Biochemist: Which surface of the target does this antibody Fv cover?

Structural biologist: A patch of Ruminococcus 50S ribosomal protein L7ae comprising a strand, neighbouring helices and loops, and the chain's tail. Structures and outcomes here are all computed predictions, which real binding may not follow.

Biochemist: The target sequence is MNCQQKIINLMTICRKAGKLIIGFDAAKNAVSDGSACCILISEDISDNTLKKIMNISGSIPVIKTGMKCSEAELYFNRKAAVAAVCDKGFARRFGELASQIKG

The starting binder is VH: EVQLVQSGGDLVQPGGSLRLSCAVSGFDIDLNAMTWVRQAPGRGLEWVSLIKVSGSTYYADSVKGRFTISRDNSKNTLYLQMNSLRVEDTAVYYCARARLGGGIVGYRQYWGQGTLVTVSS VL: DIQMTQSPSALSASVGDRVTITCQASQDIRKLLNWYQQKPGKAPKLLIYDASTLQTGVPSRFSGGGSGTDFTFTISSLQPEDIATYYCHQIYDYPWTFGQGTKVELK

Predicted complex (target, then binder):
């Protein structure tokens, strides 16, 4: 299973655990209140949205999922360009998987 | 506010040992790759070592086998254990949050203030 | 190991001048190259990552370009506060390596 597939699988598990917050505004709030441990972004995130995420992320890692916004609908019943991971254990696993990607 | 506060620099003799510390506030060290970079007086920057989120470690050839990077996640502190020190290890040592590229798109890079290690007989 | 060759090793320029520094990698490193500014007695400061992307808060007079083995760093209009040593740094493969540095001075 490649790194992208492992990331998608982990997102599904993370959501079932109640630790994945989907949407730009919800993710922004999770960053502001300190509950976000990392931010996940879609492969096809717009430049404008990415700029906004980079402006609010502070010290929190921003990680590409490799999944298109529309593909998220298949797994989460909504399109998603941005999500926050609100658990340190899950965020550690996302960071480990993402670091195996050379670009 | 992010801070990387370094300590442990000293004057030591060749063959001696020293442990450098880098205490971090403002981000979780176990969610980020961390690195050591050194600079000999009047010289350029030299990468020394890195520890990934996974715990995997990497070293420059010049220090491999003598230096050990480690972290204590409960203290949010990065360490560099330096053994069998040589005169050419004399440098200011910096800790920093590493940027790996690839799937991790963004975060700001932060550096410690630097600490001087002098190896002299 | 990947060698990074920077040129020039030093340059003098006047305020307002366009300054260009080049960095050549001994093998293809894609765009996995950073540019750092360092002033005496201070830690390095990241200006540009992924060859051309400006770090948040860095003035737009700084820019970078290139891919593969040949990279450029440009200051479009040199300011007095830009007097520093500049380093390229590849993060494509271990061991990570820096260029030798370019000292930028006022004429």
């Amino acid at each position: 299973m490649n790194c992208q597939q492992k990331i998608i699988n982990l997102m599904t598990i993370c959501r079932k655990a109640g630790k994945l917050i989907i949407g730009f505004d919800a993710a922004k709030n999770a960053v502001s209140d300190g509950s976000a441990c990392c931010i996940l972004i879609s492969e096809d995130i717009s430049d404008n949205t990415l700029k906004k995420i980079m402006n609010i992320s502070g010290s929190i890692p921003v990680i590409k999922t490799g999944m298109k916004c529309s593909e998220a609908e298949l797994y989460f019943n909504r399109k998603a360009a941005v999500a926050a991971v609100c658990d340190k254990g899950f965020a550690r696993r996302f960071g480990e998987l993402a670091s195996q990607i050379k670009g | 506010e992010v801070q990387l506060v370094q300590s442990g620099g000293d004057l030591v003799q060749p063959g001696g040992s020293l442990r450098l510390s880098c205490a971090v506030s403002g981000f979780d060290i176990d969610l980020n790759a961390m690195t050591w970079v050194r600079q000999a007086p009047g010289r350029g920057l030299e990468w020394v070592s890195l520890i990934k989120v996974s715990g995997s470690t990497y070293y420059a050839d010049s220090v491999k086998g003598r230096f050990t990077i480690s972290r204590d996640n409960s203290k949010n502190t990065l360490y560099l254990q330096m053994n069998s020190l040589r005169v050419e290890d004399t440098a200011v040592y910096y800790c920093a949050r590493a940027r790996l590229g690839g799937g991790i798109v963004g975060y700001r890079q932060y550096w410690g203030q630097g600490t001087l290690v002098t190896v002299s007989s | 190991d990947i060698q990074m060759t920077q040129s020039p090793s030093a340059l003098s320029a006047s305020v307002g001048d366009r300054v260009t520094i080049t960095c050549q990698a001994s093998q293809d490193i894609r765009k996995l190259l950073n540019w750092y500014q360092q002033k005496p007695g201070k830690a390095p400061k990241l200006l540009i990552y992924d060859a051309s992307t400006l770090q948040t808060g860095v003035p737009s007079r700084f820019s970078g370009g290139g891919s593969g083995t040949d990279f450029t760093f440009t200051i479009s209009s040199l300011q007095p506060e830009d007097i520093a040593t500049y380093y390229c740094h590849q993060i494509y493969d271990y061991p990570w390596t820096f260029g030798q540095g370019t000292k930028v001075e006022l004429k």

Numbering runs sequentially along each chain. With binder residues marked VH or VL and target residues unmarked, is binding enhanced by VH L31D plus VH I104L?

Structural biologist: No, predicted binding is greatly diminished. VH Leu31, in CDR-H1, packs against Lys88, Ala91 and Arg92, while VH Ile104, in CDR-H3, only grazes the target. The variant has no reliable pose. Aspartate may be too short and polar to replace leucine, but the two effects cannot be separated.

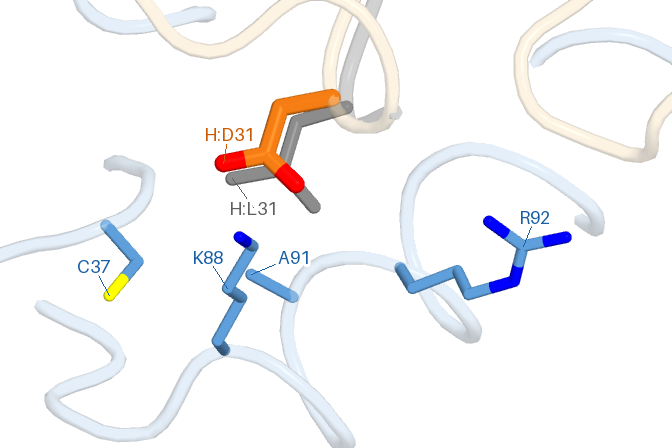
VH L31D, overlaid on the earlier pose, near Lys88, Ala91 and Arg92, with old side chains gray, new ones orange and target residues blue. These views use one predicted model apiece and draw its polar contacts as dashes; some don't hold up in repeat predictions, and the text doesn't count them.

Biochemist: Does VH G103D disrupt association with the target?

Structural biologist: Yes, the model expects disruption. VH Gly103, in CDR-H3, hydrogen-bonds to Lys64, backbone to backbone. With aspartate the placement becomes uncertain, perhaps because a carboxylate fits poorly where the chains approach so closely.

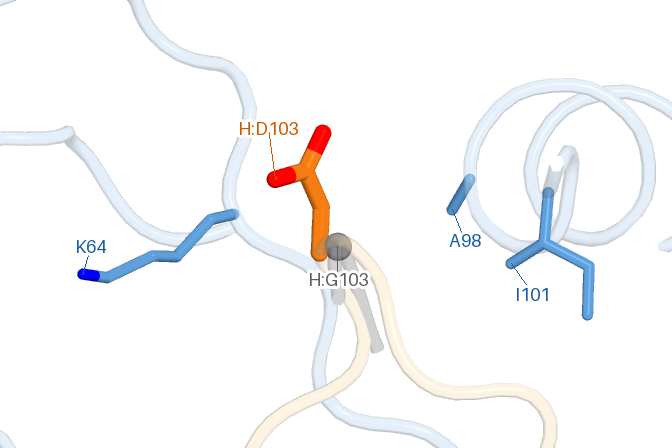
VH G103D with Lys64, Ala98 and Ile101.

Biochemist: Should I expect VH L100F with VL L32I to leave binding intact, or change it?

Structural biologist: Change it, for the worse. VH Leu100, in CDR-H3, rests on Ser99, and VL Leu32, in CDR-L1, brushes Lys102. No dependable pose emerges, so either the ring or the altered branching could be responsible.

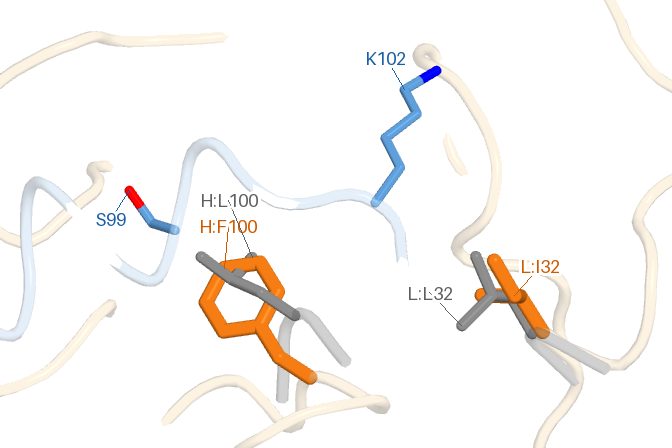
VH L100F and VL L32I, overlaid on the earlier pose, with Ser99 and Lys102.

Biochemist: Is binding enhanced by VH L31F alone?

Structural biologist: No, it is predicted to fall sharply. Leucine's packing against Lys88, Ala91 and Arg92 gives way to an uncertain pose. Phenylalanine is also hydrophobic, so I infer that size and shape matter here.

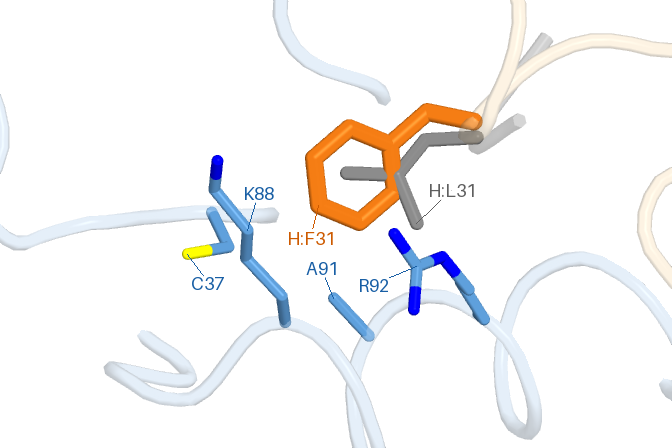
VH L31F with Cys37, Lys88, Ala91 and Arg92.

Biochemist: Does VH D28Y disrupt the association?

Structural biologist: No, predicted association is essentially unaffected. VH Asp28, in CDR-H1, packs on Lys88 and forms a salt bridge with it. Tyrosine keeps only the packing, suggesting that this charge pair is dispensable. The starting design remains the incumbent, our best so far.

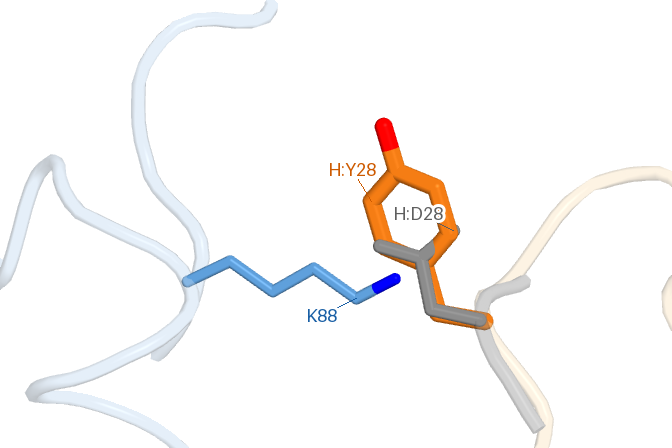
VH D28Y beside Lys88.

Biochemist: Would VH L31K with VH N32W leave binding intact, or change it?

Structural biologist: Change it, much for the worse, in the prediction. Lysine would put positive charge where leucine meets Lys88 and Arg92, and tryptophan adds bulk where VH Asn32 just reaches Pro61. Either could hurt, and the pose is too uncertain to say which.

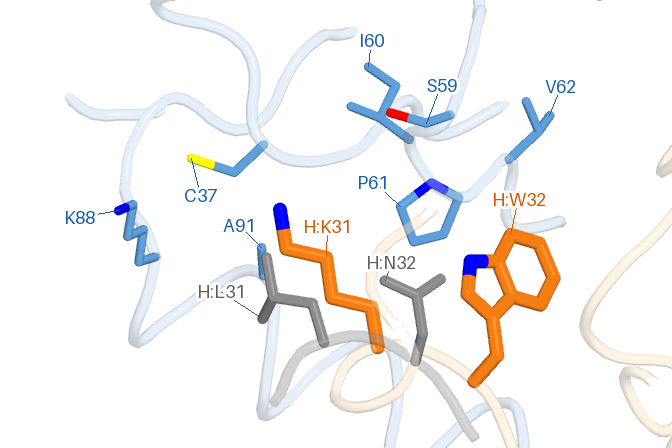
VH L31K and VH N32W with Ser59, Pro61, Lys88 and Ala91.

Biochemist: Is binding enhanced by VH I104P with VL Y49P?

Structural biologist: No, modelled binding is diminished, with no trustworthy pose. VH Ile104 lightly touches Val62, Ile63, Gly95, Ala98 and Ser99, while framework VL Tyr49 has no consistent target contact. Proline restricts the backbone and lacks an amide hydrogen, so it might distort either site.

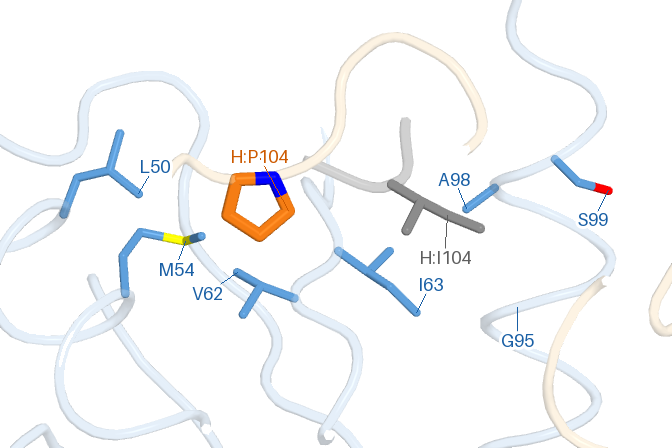
VH I104P, overlaid on the earlier pose, with Val62, Ile63, Gly95, Ala98 and Ser99.

Biochemist: Does VH Y107F disrupt association?

Structural biologist: No, association is predicted to improve, and this becomes the incumbent. The CDR-H3 tyrosine packs on Pro61, whereas phenylalanine merely skims Met54. Elsewhere, VH Val105 gains packing on Val62, and VL Leu32 on Lys102. Removing the hydroxyl may let the loop settle differently; the ring's own contacts don't explain the gain.

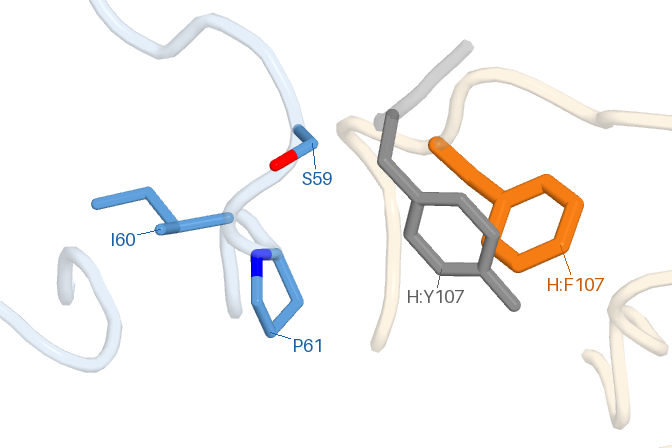
VH Y107F with Ser59, Ile60 and Pro61.

Biochemist: Should VH S54E leave binding intact, or change it?

Structural biologist: Leave it about intact, by the model. VH Ser54, in CDR-H2, has a backbone hydrogen bond to Glu96. Glutamate packs there instead but brings like charges together, and these effects may cancel. Serine stays.

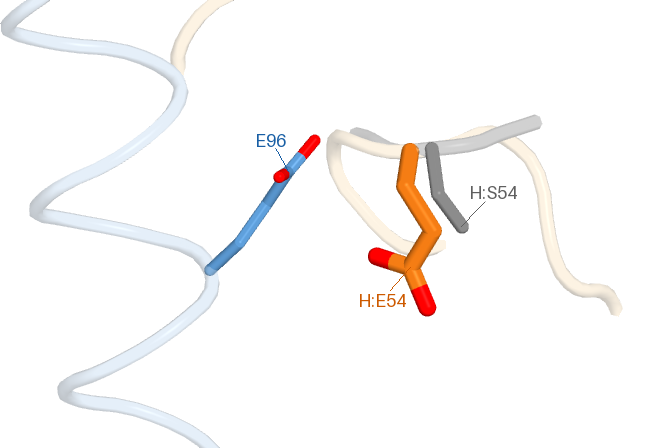
VH S54E beside Glu96.

Biochemist: Is binding enhanced by VH G103A?

Structural biologist: Yes, predicted binding is enhanced, and alanine is carried forward. It keeps glycine's backbone hydrogen bonds with Lys64 and Ala98 and adds packing on Ala98, although VH Val53 loses its packing on Glu96. A methyl group apparently suits a space that aspartate does not.

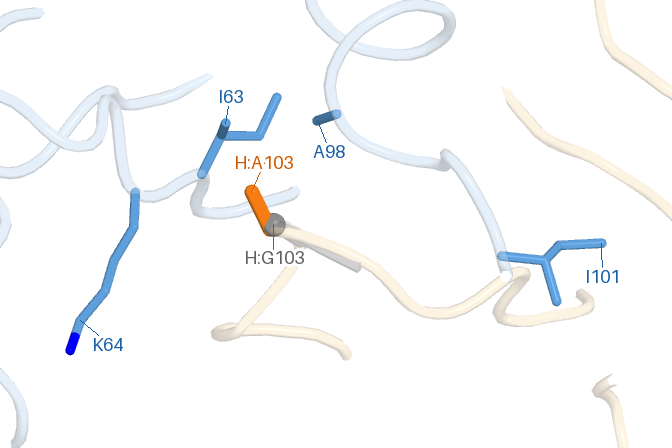
VH G103A with Ile63, Lys64, Ala98 and Ile101.

Biochemist: Does VH D30E with VH I104F disrupt association?

Structural biologist: No, the computed association is promoted, and both join the incumbent. In CDR-H1, VH Glu30 retains the salt bridges with Lys88 and Arg92, trading a backbone hydrogen bond to Arg92 for packing on both. VH Ile104 packs only on Ala98, while phenylalanine also reaches Ile63, Gly95 and Ser99. Broader packing plausibly outweighs the loss of some CDR-H3 hydrogen bonds, but neither replacement can be credited alone.

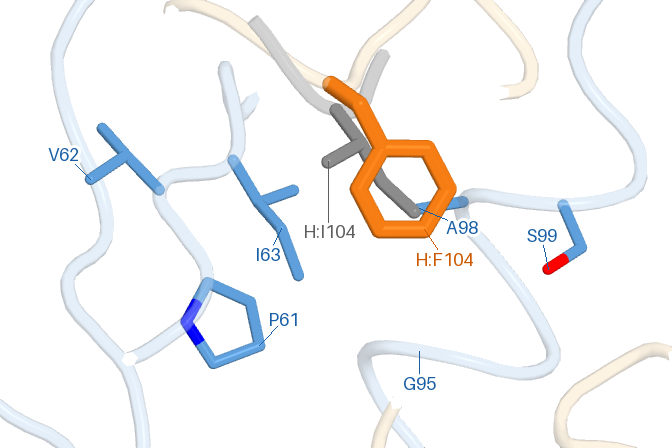
VH I104F with Ile63, Gly95, Ala98 and Ser99.

Biochemist: Should I expect VH L100Y with VH R108G to leave binding intact, or change it?

Structural biologist: Expect a change for the worse. Tyrosine keeps leucine's packing on Ser99 and adds a hydrogen bond. Glycine, however, gives up the CDR-H3 arginine's light contacts with Met54, Asn55 and Gly58, and VL Arg30 loses a hydrogen bond to the Gly103 backbone. The ring or a floppier loop could be the cause.

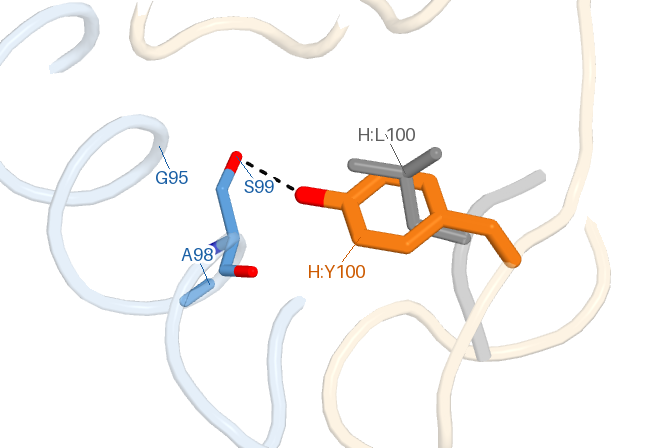
VH L100Y with Gly95, Ala98 and Ser99.

Biochemist: Is binding enhanced by VH L100E?

Structural biologist: Yes, it is predicted to strengthen, giving a new incumbent. Glutamate packs on Ser99 as leucine does and also hydrogen-bonds to it. A flexible polar side chain seems to suit that hydroxyl, though the tyrosine variant shows that such a bond is no guarantee.

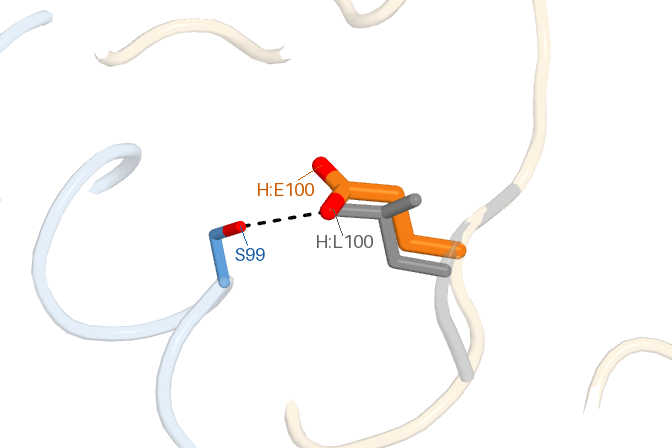
VH L100E beside Ser99.

Biochemist: Does VH L31Y disrupt association?

Structural biologist: Yes, severely, in the model. Tyrosine keeps Lys88 and Ala91 and reaches Cys37 and Pro61, but loses leucine's packing on Arg92. Despite new contacts elsewhere, the VH Asp28 salt bridge, the VH Glu100 hydrogen bond and VH Val53's packing on Gly95 disappear. The ring probably shifts the surrounding interface.

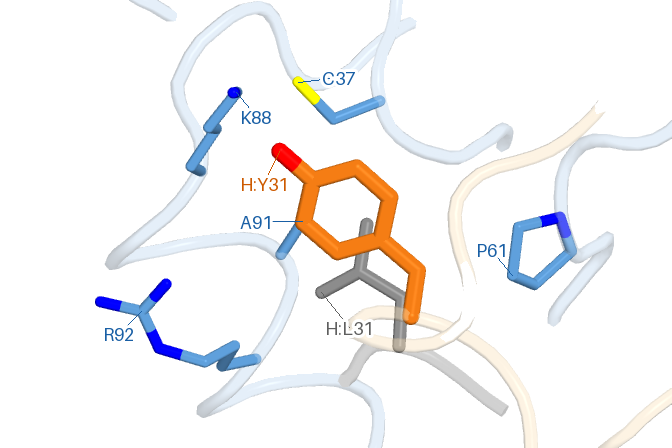
VH L31Y with Cys37, Pro61, Lys88, Ala91 and Arg92.

Biochemist: Would VH V53L with VH G102M leave binding intact, or change it?

Structural biologist: Change it, for the better, as predicted, and both are kept. In CDR-H2, leucine packs on Arg92 and Gly95 just as valine does. In CDR-H3, glycine only skirts the target's tail, whereas methionine packs on Lys102 and Gly103 and makes a backbone hydrogen bond with Ile101. VH Val105 swaps packing on Val62 for Leu50, and VH Glu100 loses its hydrogen bond. Gripping the tail may explain the gain, but methionine's share is not isolated.

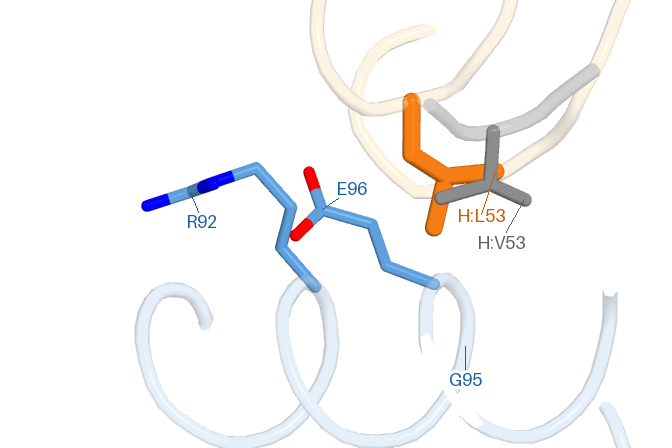
VH V53L with Arg92, Gly95 and Glu96.

Biochemist: Is binding enhanced by VH L31R with VH S54H?

Structural biologist: No, predicted binding is far weaker. Of leucine's partners, Cys37, Lys88, Ala91 and Arg92, arginine keeps only Cys37, possibly repelled by the basic residues. Histidine still packs on Glu96 but lacks serine's backbone hydrogen bond, and VH Arg108 loses its hold on Met54 and Gly58. I suspect the arginine replacement most, though both could contribute.

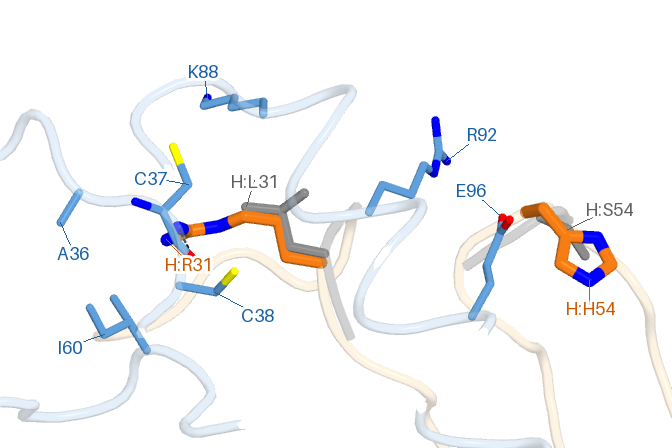
VH L31R and VH S54H with Cys37, Lys88, Arg92 and Glu96.

Biochemist: Which design is best overall?

Structural biologist: The one carrying VH D30E, V53L, L100E, G102M, G103A, I104F and Y107F, with VL unchanged. It has a confidently modelled interface and is predicted to bind far better than the start.

Its sequence is VH: EVQLVQSGGDLVQPGGSLRLSCAVSGFDIELNAMTWVRQAPGRGLEWVSLIKLSGSTYYADSVKGRFTISRDNSKNTLYLQMNSLRVEDTAVYYCARAREGMAFVGFRQYWGQGTLVTVSS VL: DIQMTQSPSALSASVGDRVTITCQASQDIRKLLNWYQQKPGKAPKLLIYDASTLQTGVPSRFSGGGSGTDFTFTISSLQPEDIATYYCHQIYDYPWTFGQGTKVELK

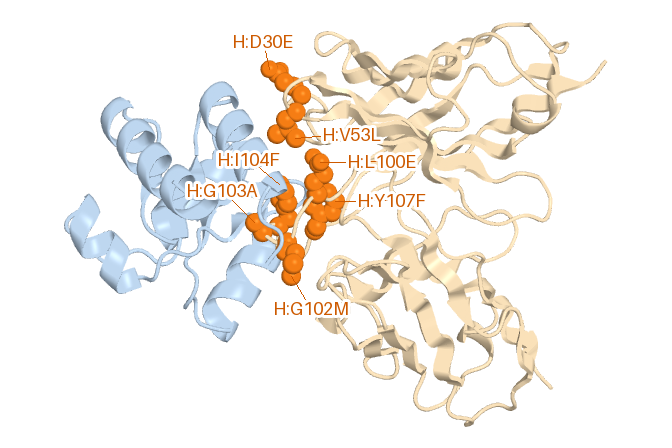
The whole final complex, target pale blue and binder pale orange, with side chains that differ from the start as orange spheres.

Biochemist: What does this target want from a binder?

Structural biologist: The predictions favor leucine at VH 31, against Cys37, Lys88, Ala91 and Arg92. They also favor a CDR-H3 that pairs its backbone with the target's strand and tail: VH Ala103 with Lys64, VH Val105 with Val62, and VH Met102 with Ile101. Hydrophobic side chains accompany this pairing, with VH Ala103 on Ala98, VH Phe104 on Pro61, Ile63 and Ala98, and VH Val105 on Ile41 and Leu50.

Around that core, they favor glutamate at VH 100 by Ser99, phenylalanine at VH 107, and an aliphatic residue at VH 53 against Arg92 and Gly95. VH Arg97 and Arg108 hydrogen-bond to the target backbone at Ser59 and Gly58, while VL Leu32 and Tyr92 pack on Lys102. VH 28 tolerates tyrosine and VH 54 glutamate.

Above all, the predictions argue against rings at VH 31, and against aspartate at VH 103. Charges at VH 31, rings at VH 100 and prolines at VH 104 or VL 49 also look unfavorable, though that evidence comes only from paired replacements.